Q: The target is a GyrI-like small molecule binding domain-containing protein from Spirosoma, possibly just one domain of it.

Target sequence: MYIERDKYDQLPFAIQTGALQLWGTLLASYQQANELHQLYQFNDFLAELHYNQQQQVVGISTFPVLIN

Starting antibody Fv: VH: EVQLVESGGGLVQPGGSLRLSCEASEIIFEDYTMNWVRQAPGKGLEWVSIIDQRDNTDYADSVKGRFTISRDNSKNTMYLQMNSLRAEDTAVYYCARDLIVFIYYFWGQGTLVTVSS VL: QSVLTQPPSVSAAPGQKVTISCSGSSSDDDGLVVSWYQQLPGTAPKLLIYDNNKRLSGIPDRFSGSKSGTSATLGITGLQTGDEADYYCGTIEVLAIRAVFGGGTKLTVL

Here is the predicted structure of the unmutated complex.
Amino acid sequence: MYIERDKYDQLPFAIQTGALQLWGTLLASYQQANELHQLYQFNDFLAELHYNQQQQVVGISTFPVLIN
Amino acid sequence: EVQLVESGGGLVQPGGSLRLSCEASEIIFEDYTMNWVRQAPGKGLEWVSIIDQRDNTDYADSVKGRFTISRDNSKNTMYLQMNSLRAEDTAVYYCARDLIVFIYYFWGQGTLVTVSS
Amino acid sequence: QSVLTQPPSVSAAPGQKVTISCSGSSSDDDGLVVSWYQQLPGTAPKLLIYDNNKRLSGIPDRFSGSKSGTSATLGITGLQTGDEADYYCGTIEVLAIRAVFGGGTKLTVL
């Protein structure tokens, strides 16, 4: 599944989160304030999902992949 | 435990309107994506509409412009306003909560809408 | 718009195995993600399998899912009379922002 970052940033929140959960490559999982965060590689960018304590996605941030 | 209860179905003439409600227990709609899915008698499942936790909405082509999904988080209630109803809108209407977008784990019992002269 | 094609019906004896196919409309979409639902007579659908092969907690392991290309399969082994139901596959058109269901398959246990 390929979606460029500019298009991805314009998708509805549920579509953004679902795309990462279904087609993203999970790079890391970690806890902050007892809430789960997941870092994904998706195509040519990175995205972080933030889950509440009911394990529902409540936040997403995207970042460019930094090149050498 | 999570329960979804639909209401507002009934008999209506073509061209008429109905408003469906879906009341949830033990969930907060603002944290979840919610959908309407319908099933015509003796037929299969058809997705109707979605509302996500940022109030982004979308609709199946067959209902776009006639149906409006909305929610009132203070009442834990989602709505489907159905206008300009047609015979082909006759179906049981389910509300459903996503596990992952468009993947439905919790379903209500359904409410029947019959559009007939 | 994508079309998911299922056989209208399948049947087998108790204790046997059946498979139910779900085929997409395009061979170019390798991003196919399929879910499977069971609908017992007079009830709402119930999610069995999501993300092609992930079984929900509480679903017996005699229900299985797999995907190859644009086609998905629900397998049911050790058939019981209580498995008699309609089965639907569903997928996601992510850029079109819609869900798509197959037409459904009626399973008869004879």
């Amino acid at each position: 599944m390929y979606i460029e970052r500019d298009k991805y940033d314009q998708l509805p929140f549920a579509i953004q989160t679902g795309a990462l959960q279904l087609w993203g490559t999970l790079l890391a999982s970690y806890q902050q304030a007892n809430e789960l965060h997941q870092l994904y590689q998706f195509n040519d960018f990175l995205a972080e999902l933030h889950y509440n304590q009911q394990q529902q996605v409540v936040g997403i941030s995207t970042f460019p992949v930094l090149i050498n | 435990e999570v329960q979804l209860v639909e209401s507002g179905g009934g008999l209506v003439q073509p061209g008429g309107s109905l408003r469906l409600s879906c009341e949830a227990s033990e969930i907060i709609f603002e944290d979840y994506t919610m959908n309407w899915v319908r099933q015509a008698p003796g037929k299969g499942l058809e997705w109707v509409s979605i509302i996500d936790q940022r109030d982004n909405t979308d609709y199946a082509d067959s209902v776009k412009g006639r149906f409006t999904i909305s929610r009132d988080n203070s009442k834990n209630t989602m709505y489907l306003q159905m206008n300009s109803l047609r015979a082909e809108d006759t179906a049981v209407y389910y509300c459903a909560r996503d596990l992952i977008v468009f993947i439905y784990y919790f379903w209500g019992q359904g409410t029947l809408v019959t559009v007939s002269s | 718009q994508s079309v998911l094609t299922q056989p209208p019906s399948v049947s087998a004896a108790p204790g046997q195995k059946v498979t139910i196919s779900c085929s997409g409309s395009s061979s170019d979409d390798d991003g196919l993600v399929v879910s499977w639902y069971q609908q017992l007579p007079g009830t709402a659908p119930k999610l069995l399998i999501y993300d092609n092969n992930k079984r929900l907690s509480g679903i017996p392991d005699r229900f299985s899912g797999s995907k190859s290309g644009t086609s998905a399969t629900l397998g049911i082994t050790g058939l019981q009379t209580g498995d008699e139901a309609d089965y639907y596959c569903g997928t996601i058109e992510v850029l079109a922002i819609r869900a798509v269901f197959g037409g459904g398959t009626k399973l008869t246990v004879l």

How does this design sit on the target?

A: All structures and binding outcomes here come from computation, not measurement. H: and L: mark the antibody's heavy and light chains, target residues have no prefix, and numbering runs sequentially along each chain.

CDR-H2 supplies hydrogen bonds to the target's backbone: H:Asp52 to Phe13 and Ala14, H:Gln53 to Val57, and H:Arg54 to Val58. CDR-H3 lies against the helical residues Ala14, Ile15, Gln21 and Leu22. The light chain covers a largely hydrophobic surface made of Met1, Ile3, Pro12, Ile15, Leu22 and Trp23.

Q: What does the mutation H:D31L do?

A: The design is predicted to bind more weakly. In CDR-H1, H:Asp31 grazes Asn52 and Gln56 of the target, while leucine rests against Gln56 alone. These polar loop residues may be poor company for a hydrocarbon side chain, despite the closer contact.

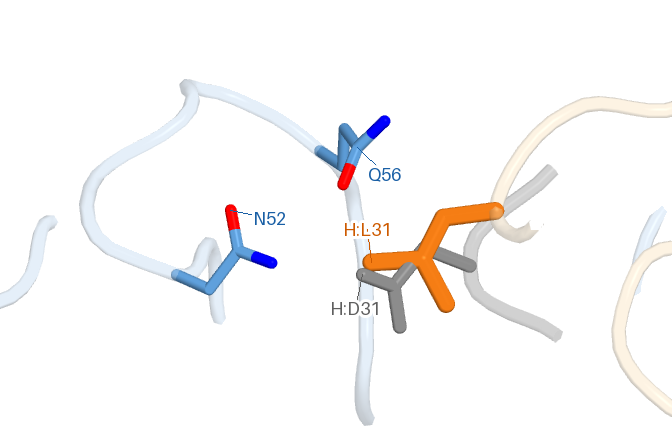
H:D31L near Asn52 and Gln56, with the old side chain in gray, the new one in orange and target residues in blue. In every panel, a dashed line is a polar contact in that particular model; the description keeps to bonds found in a majority of the models.

Q: And H:R54F?

A: The predicted effect is strongly negative. H:Arg54 both lies against Phe13 and hydrogen-bonds to the Val58 backbone. Phenylalanine keeps only the Phe13 contact, and nearby H:Asp52 loses its hold on Phe13 and Ala14. The arginine seems to steady the wider CDR-H2 network.

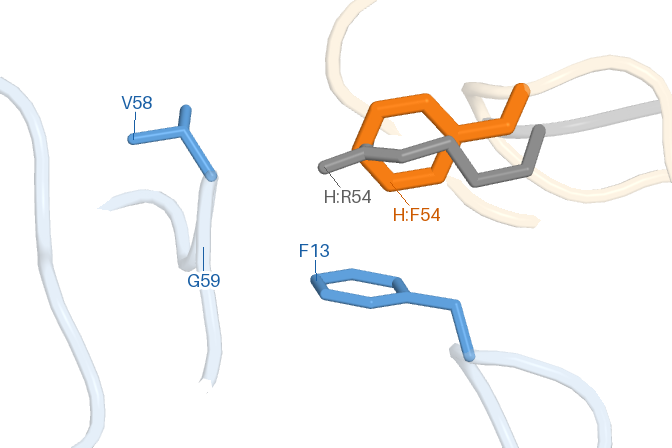
H:R54F with the target's Phe13, Val58 and Gly59.

Q: How about H:R54N together with L:I97V?

A: This pair is predicted to bind more weakly. The short asparagine only skims Phe13 and misses Val58, while L:Val97 in CDR-L3 still meets Pro12 and Ile15, as isoleucine does. Also lost are the H:Asp52 bond to Phe13 and the contacts of H:Thr33 with Ala14 and H:Asn56 with Pro12. The losses cluster around CDR-H2, but neither mutation is isolated here.

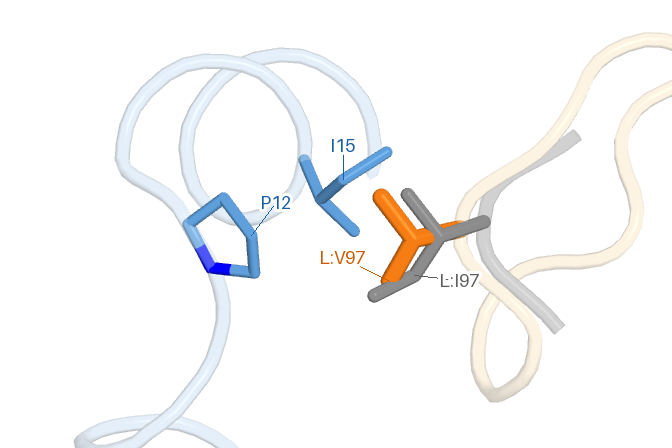
L:I97V beside the target's Pro12 and Ile15.

Q: What happens with H:N56R?

A: Predicted binding is much weaker. H:Asn56 in CDR-H2 sits against Pro12, and with arginine there the complex cannot be placed reliably. A long, charged side chain may not fit beside that loop, though no new contacts are available to confirm it.

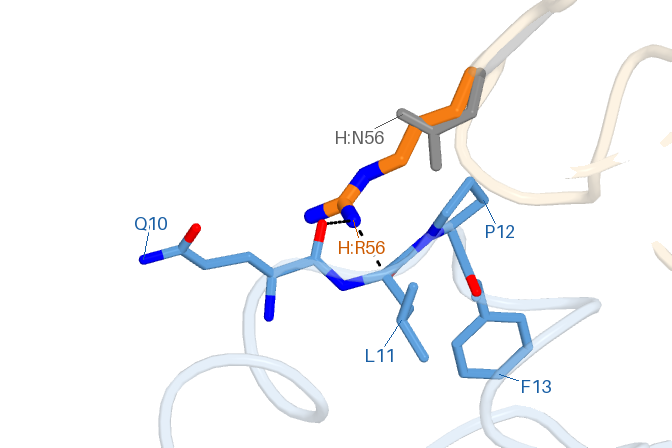
H:N56R with the target's Gln10, Leu11, Pro12 and Phe13.

Q: What about H:R54L with H:I100T?

A: The predicted effect is large and negative, and no dependable binding arrangement emerges. Leucine lacks the hydrogen-bonding group of H:Arg54, and threonine offers less nonpolar surface than H:Ile100, which lies against Gln21 and Leu22 from CDR-H3. Either change, or both, could be responsible.

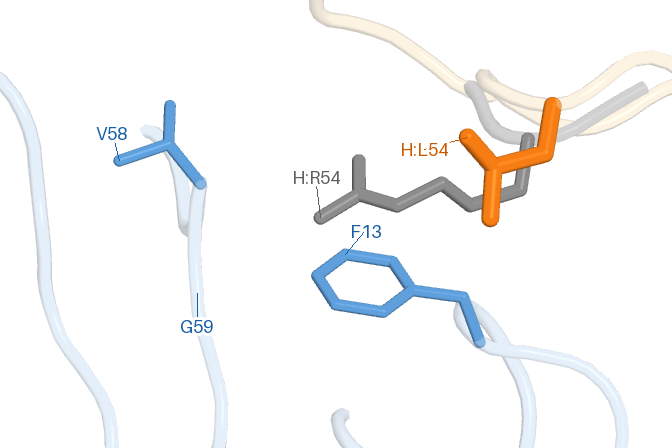
H:R54L laid onto the earlier design's pose, with Phe13, Val58 and Gly59.

Q: And H:I103G combined with L:I92L?

A: The design is predicted to bind far more weakly. H:Ile103 in CDR-H3 and L:Ile92 in CDR-L3 only brush Leu22, yet replacing them leaves the pose uncertain. Such light contacts hardly explain the result. Perhaps these isoleucines support their loops, since glycine adds flexibility and leucine branches differently.

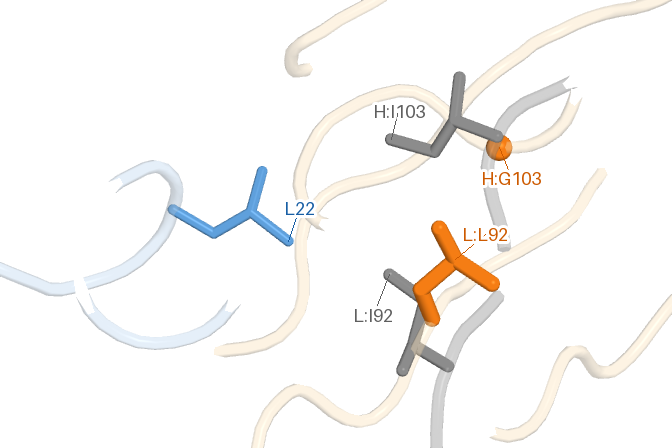
L:I92L and H:I103G laid onto the earlier design's pose, near Leu22.

Q: What comes of H:I28K?

A: It is predicted to bind more tightly, and becomes the running best. Neither isoleucine nor lysine at this CDR-H1 position keeps in touch with the target, so contacts do not explain the gain. Lysine might suit a solvent-facing site in a loop rich in acidic residues.

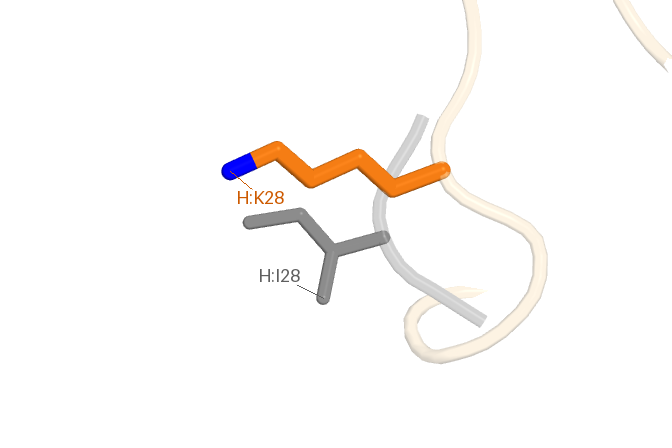
H:I28K, with no target residue close enough to be drawn.

Q: Keeping H:Lys28, what do H:R54N and H:Y104F do together?

A: Their predicted effect is strongly negative. Asparagine again gives up the Val58 bond and only grazes Phe13, while CDR-H3 position H:104 has no lasting target contact with either ring. The antibody shifts, separating H:Tyr32 from Gln56 and H:Ile100 from Gln21, and breaking the H:Asp52 bond to Phe13. Loss of the arginine plausibly contributes, but the pair cannot be untangled.

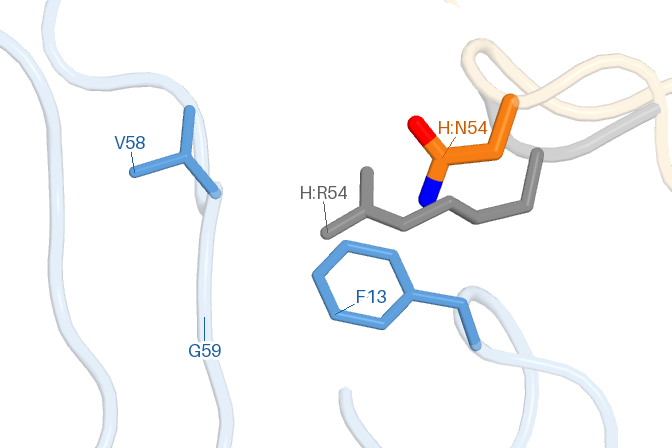
H:R54N with the target's Phe13, Val58 and Gly59.

Q: How does H:I100W fare?

A: It is predicted to bind much more weakly than the running best. Isoleucine fits against Gln21 and Leu22, whereas tryptophan yields no trustworthy pose. The bulky indole probably needs more room than this helix face allows.

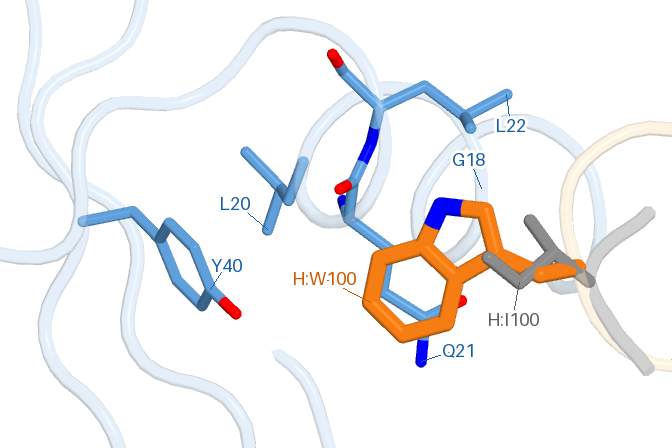
H:I100W laid onto the earlier design's pose, with Gly18, Leu20, Gln21, Leu22 and Tyr40.

Q: And H:T33V?

A: The predicted effect is positive, so H:Val33 joins H:Lys28 in the running best. Both threonine and valine contact Ala14 from CDR-H1. Valine has nearly the same shape, with a methyl in place of the hydroxyl, which likely makes it a better match for alanine's nonpolar side chain.

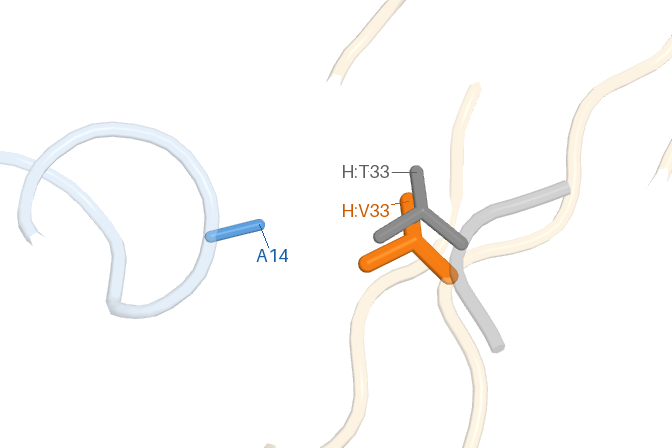
H:T33V beside the target's Ala14.

Q: What about H:D58V with H:Y104F?

A: This design is predicted to bind more tightly, and both mutations are carried forward. H:Asp58 in CDR-H2 has no stable target contact, whereas valine just reaches Pro12. Position H:104 still stays clear of the target. New contacts form elsewhere: H:Val101 with Ile15, L:Val94 with Ile3, and L:Ile97 with Leu11. The hydrophobic surfaces seem to settle closer together, though neither mutation can be credited alone.

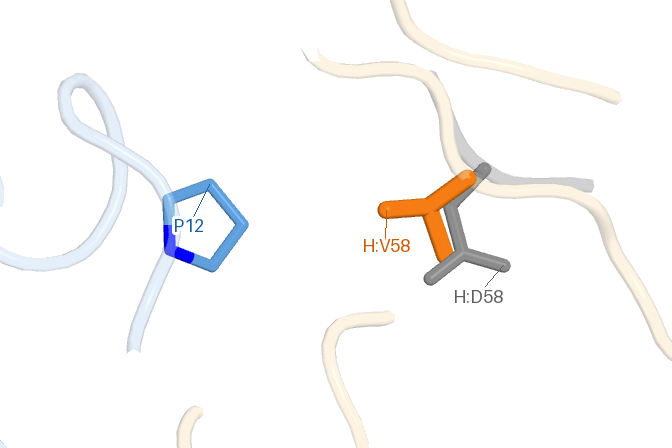
H:D58V near the target's Pro12.

Q: What does H:R54N do by itself on that running best?

A: Predicted binding is weaker. Asparagine contacts Phe13 this time but still makes no bond to Val58. H:Asp31 gains a contact with Gln56, while H:Val101 loses Ile15. With the mutation isolated, it appears that polarity is not enough and arginine's reach matters too.

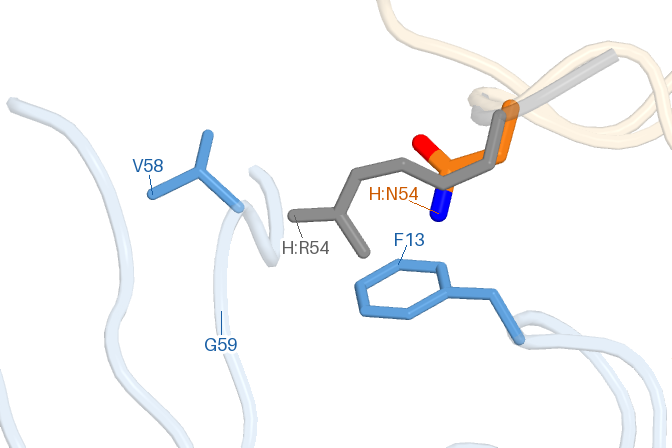
H:R54N alone, with the target's Phe13, Val58 and Gly59.

Q: And L:D30E?

A: The predicted effect is about neutral, and the running best stands. L:Asp30 in CDR-L1 lightly touches Met1 and Trp23, and glutamate only Met1. Keeping the charge while altering so marginal a contact apparently matters little.

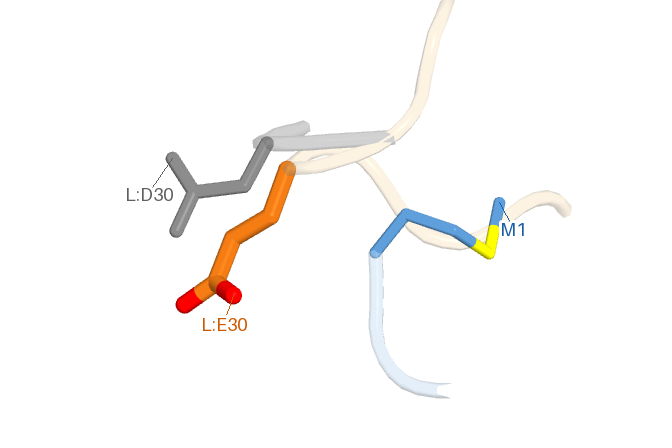
L:D30E near the target's Met1.

Q: What happens with H:V58T?

A: Predicted binding is essentially unchanged, so valine stays. Threonine gives up the faint Pro12 contact, which suggests that this contact is not the source of the earlier gain. That gain may instead reflect removal of the aspartate, H:Y104F, or both.

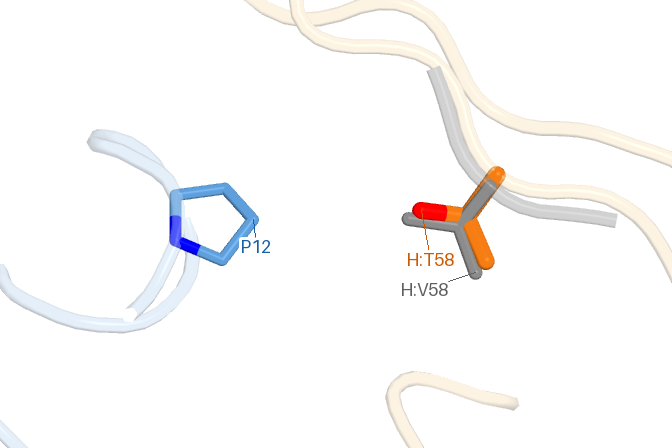
H:V58T near the target's Pro12.

Q: How about H:R54W with L:D30A?

A: The pair is predicted to bind far more weakly. Tryptophan keeps the Phe13 contact without the Val58 bond, and L:Ala30 grazes only Trp23. H:Asp31 gains a hydrogen bond to Gln56 and H:Ile103 settles against Leu22. However, H:Tyr32 leaves Gln56, H:Gln53 leaves Phe13, and H:Asp52 loses its bond to Phe13. The pattern resembles H:R54F, although L:D30A may contribute.

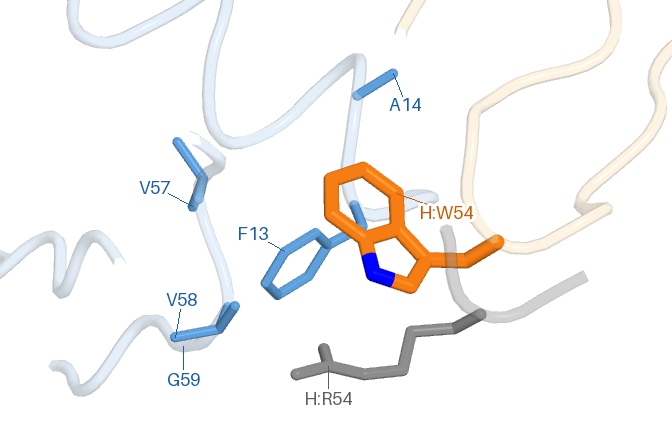
H:R54W with the target's Phe13, Ala14, Val57, Val58 and Gly59.

Q: Which design is best overall?

A: The one carrying H:I28K, H:T33V, H:D58V and H:Y104F. It is predicted to bind far more tightly than the starting design, with a confidently modelled interface.

Its sequence: VH: EVQLVESGGGLVQPGGSLRLSCEASEIKFEDYVMNWVRQAPGKGLEWVSIIDQRDNTVYADSVKGRFTISRDNSKNTMYLQMNSLRAEDTAVYYCARDLIVFIFYFWGQGTLVTVSS VL: QSVLTQPPSVSAAPGQKVTISCSGSSSDDDGLVVSWYQQLPGTAPKLLIYDNNKRLSGIPDRFSGSKSGTSATLGITGLQTGDEADYYCGTIEVLAIRAVFGGGTKLTVL

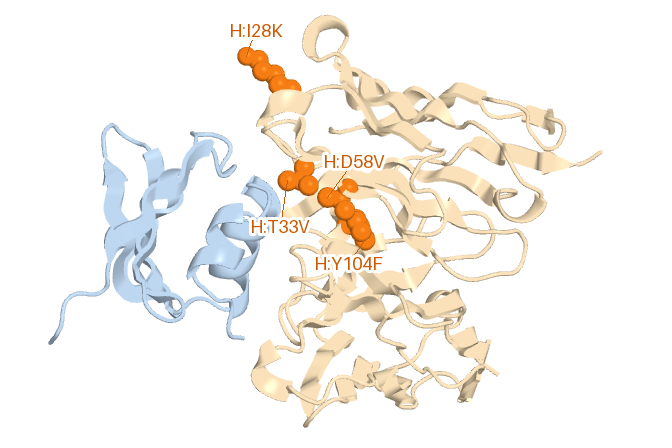
The whole final complex, with the target in pale blue, the binder in pale orange and side chains that differ from the start as orange spheres.

Q: What does this target want from a binder?

A: The predictions favor polar groups that reach its backbone at Phe13, Ala14, Val57 and Val58, as H:Asp52, H:Gln53 and H:Arg54 do. They also favor nonpolar side chains of fitting size along the helical surface, notably H:Val33 at Ala14 and H:Ile100 at Gln21 and Leu22. H:Val101, H:Phe102, L:Val33, L:Val94, L:Leu95 and L:Ile97 complete the modelled hydrophobic cover, from Met1 and Ile3 to Ile15 and Trp23, though their individual contributions are untested.

At the margins, lysine is preferred to isoleucine at H:28. Valine or threonine serves at H:58 alongside H:Phe104, and either acidic residue serves at L:30.

Above all, the predictions argue against replacing H:Arg54, since every design without it fares worse. They also disfavor bulky tryptophan at H:100, arginine at H:56, leucine at H:31 beside the target's polar loop, and the combination of H:I103G with L:I92L.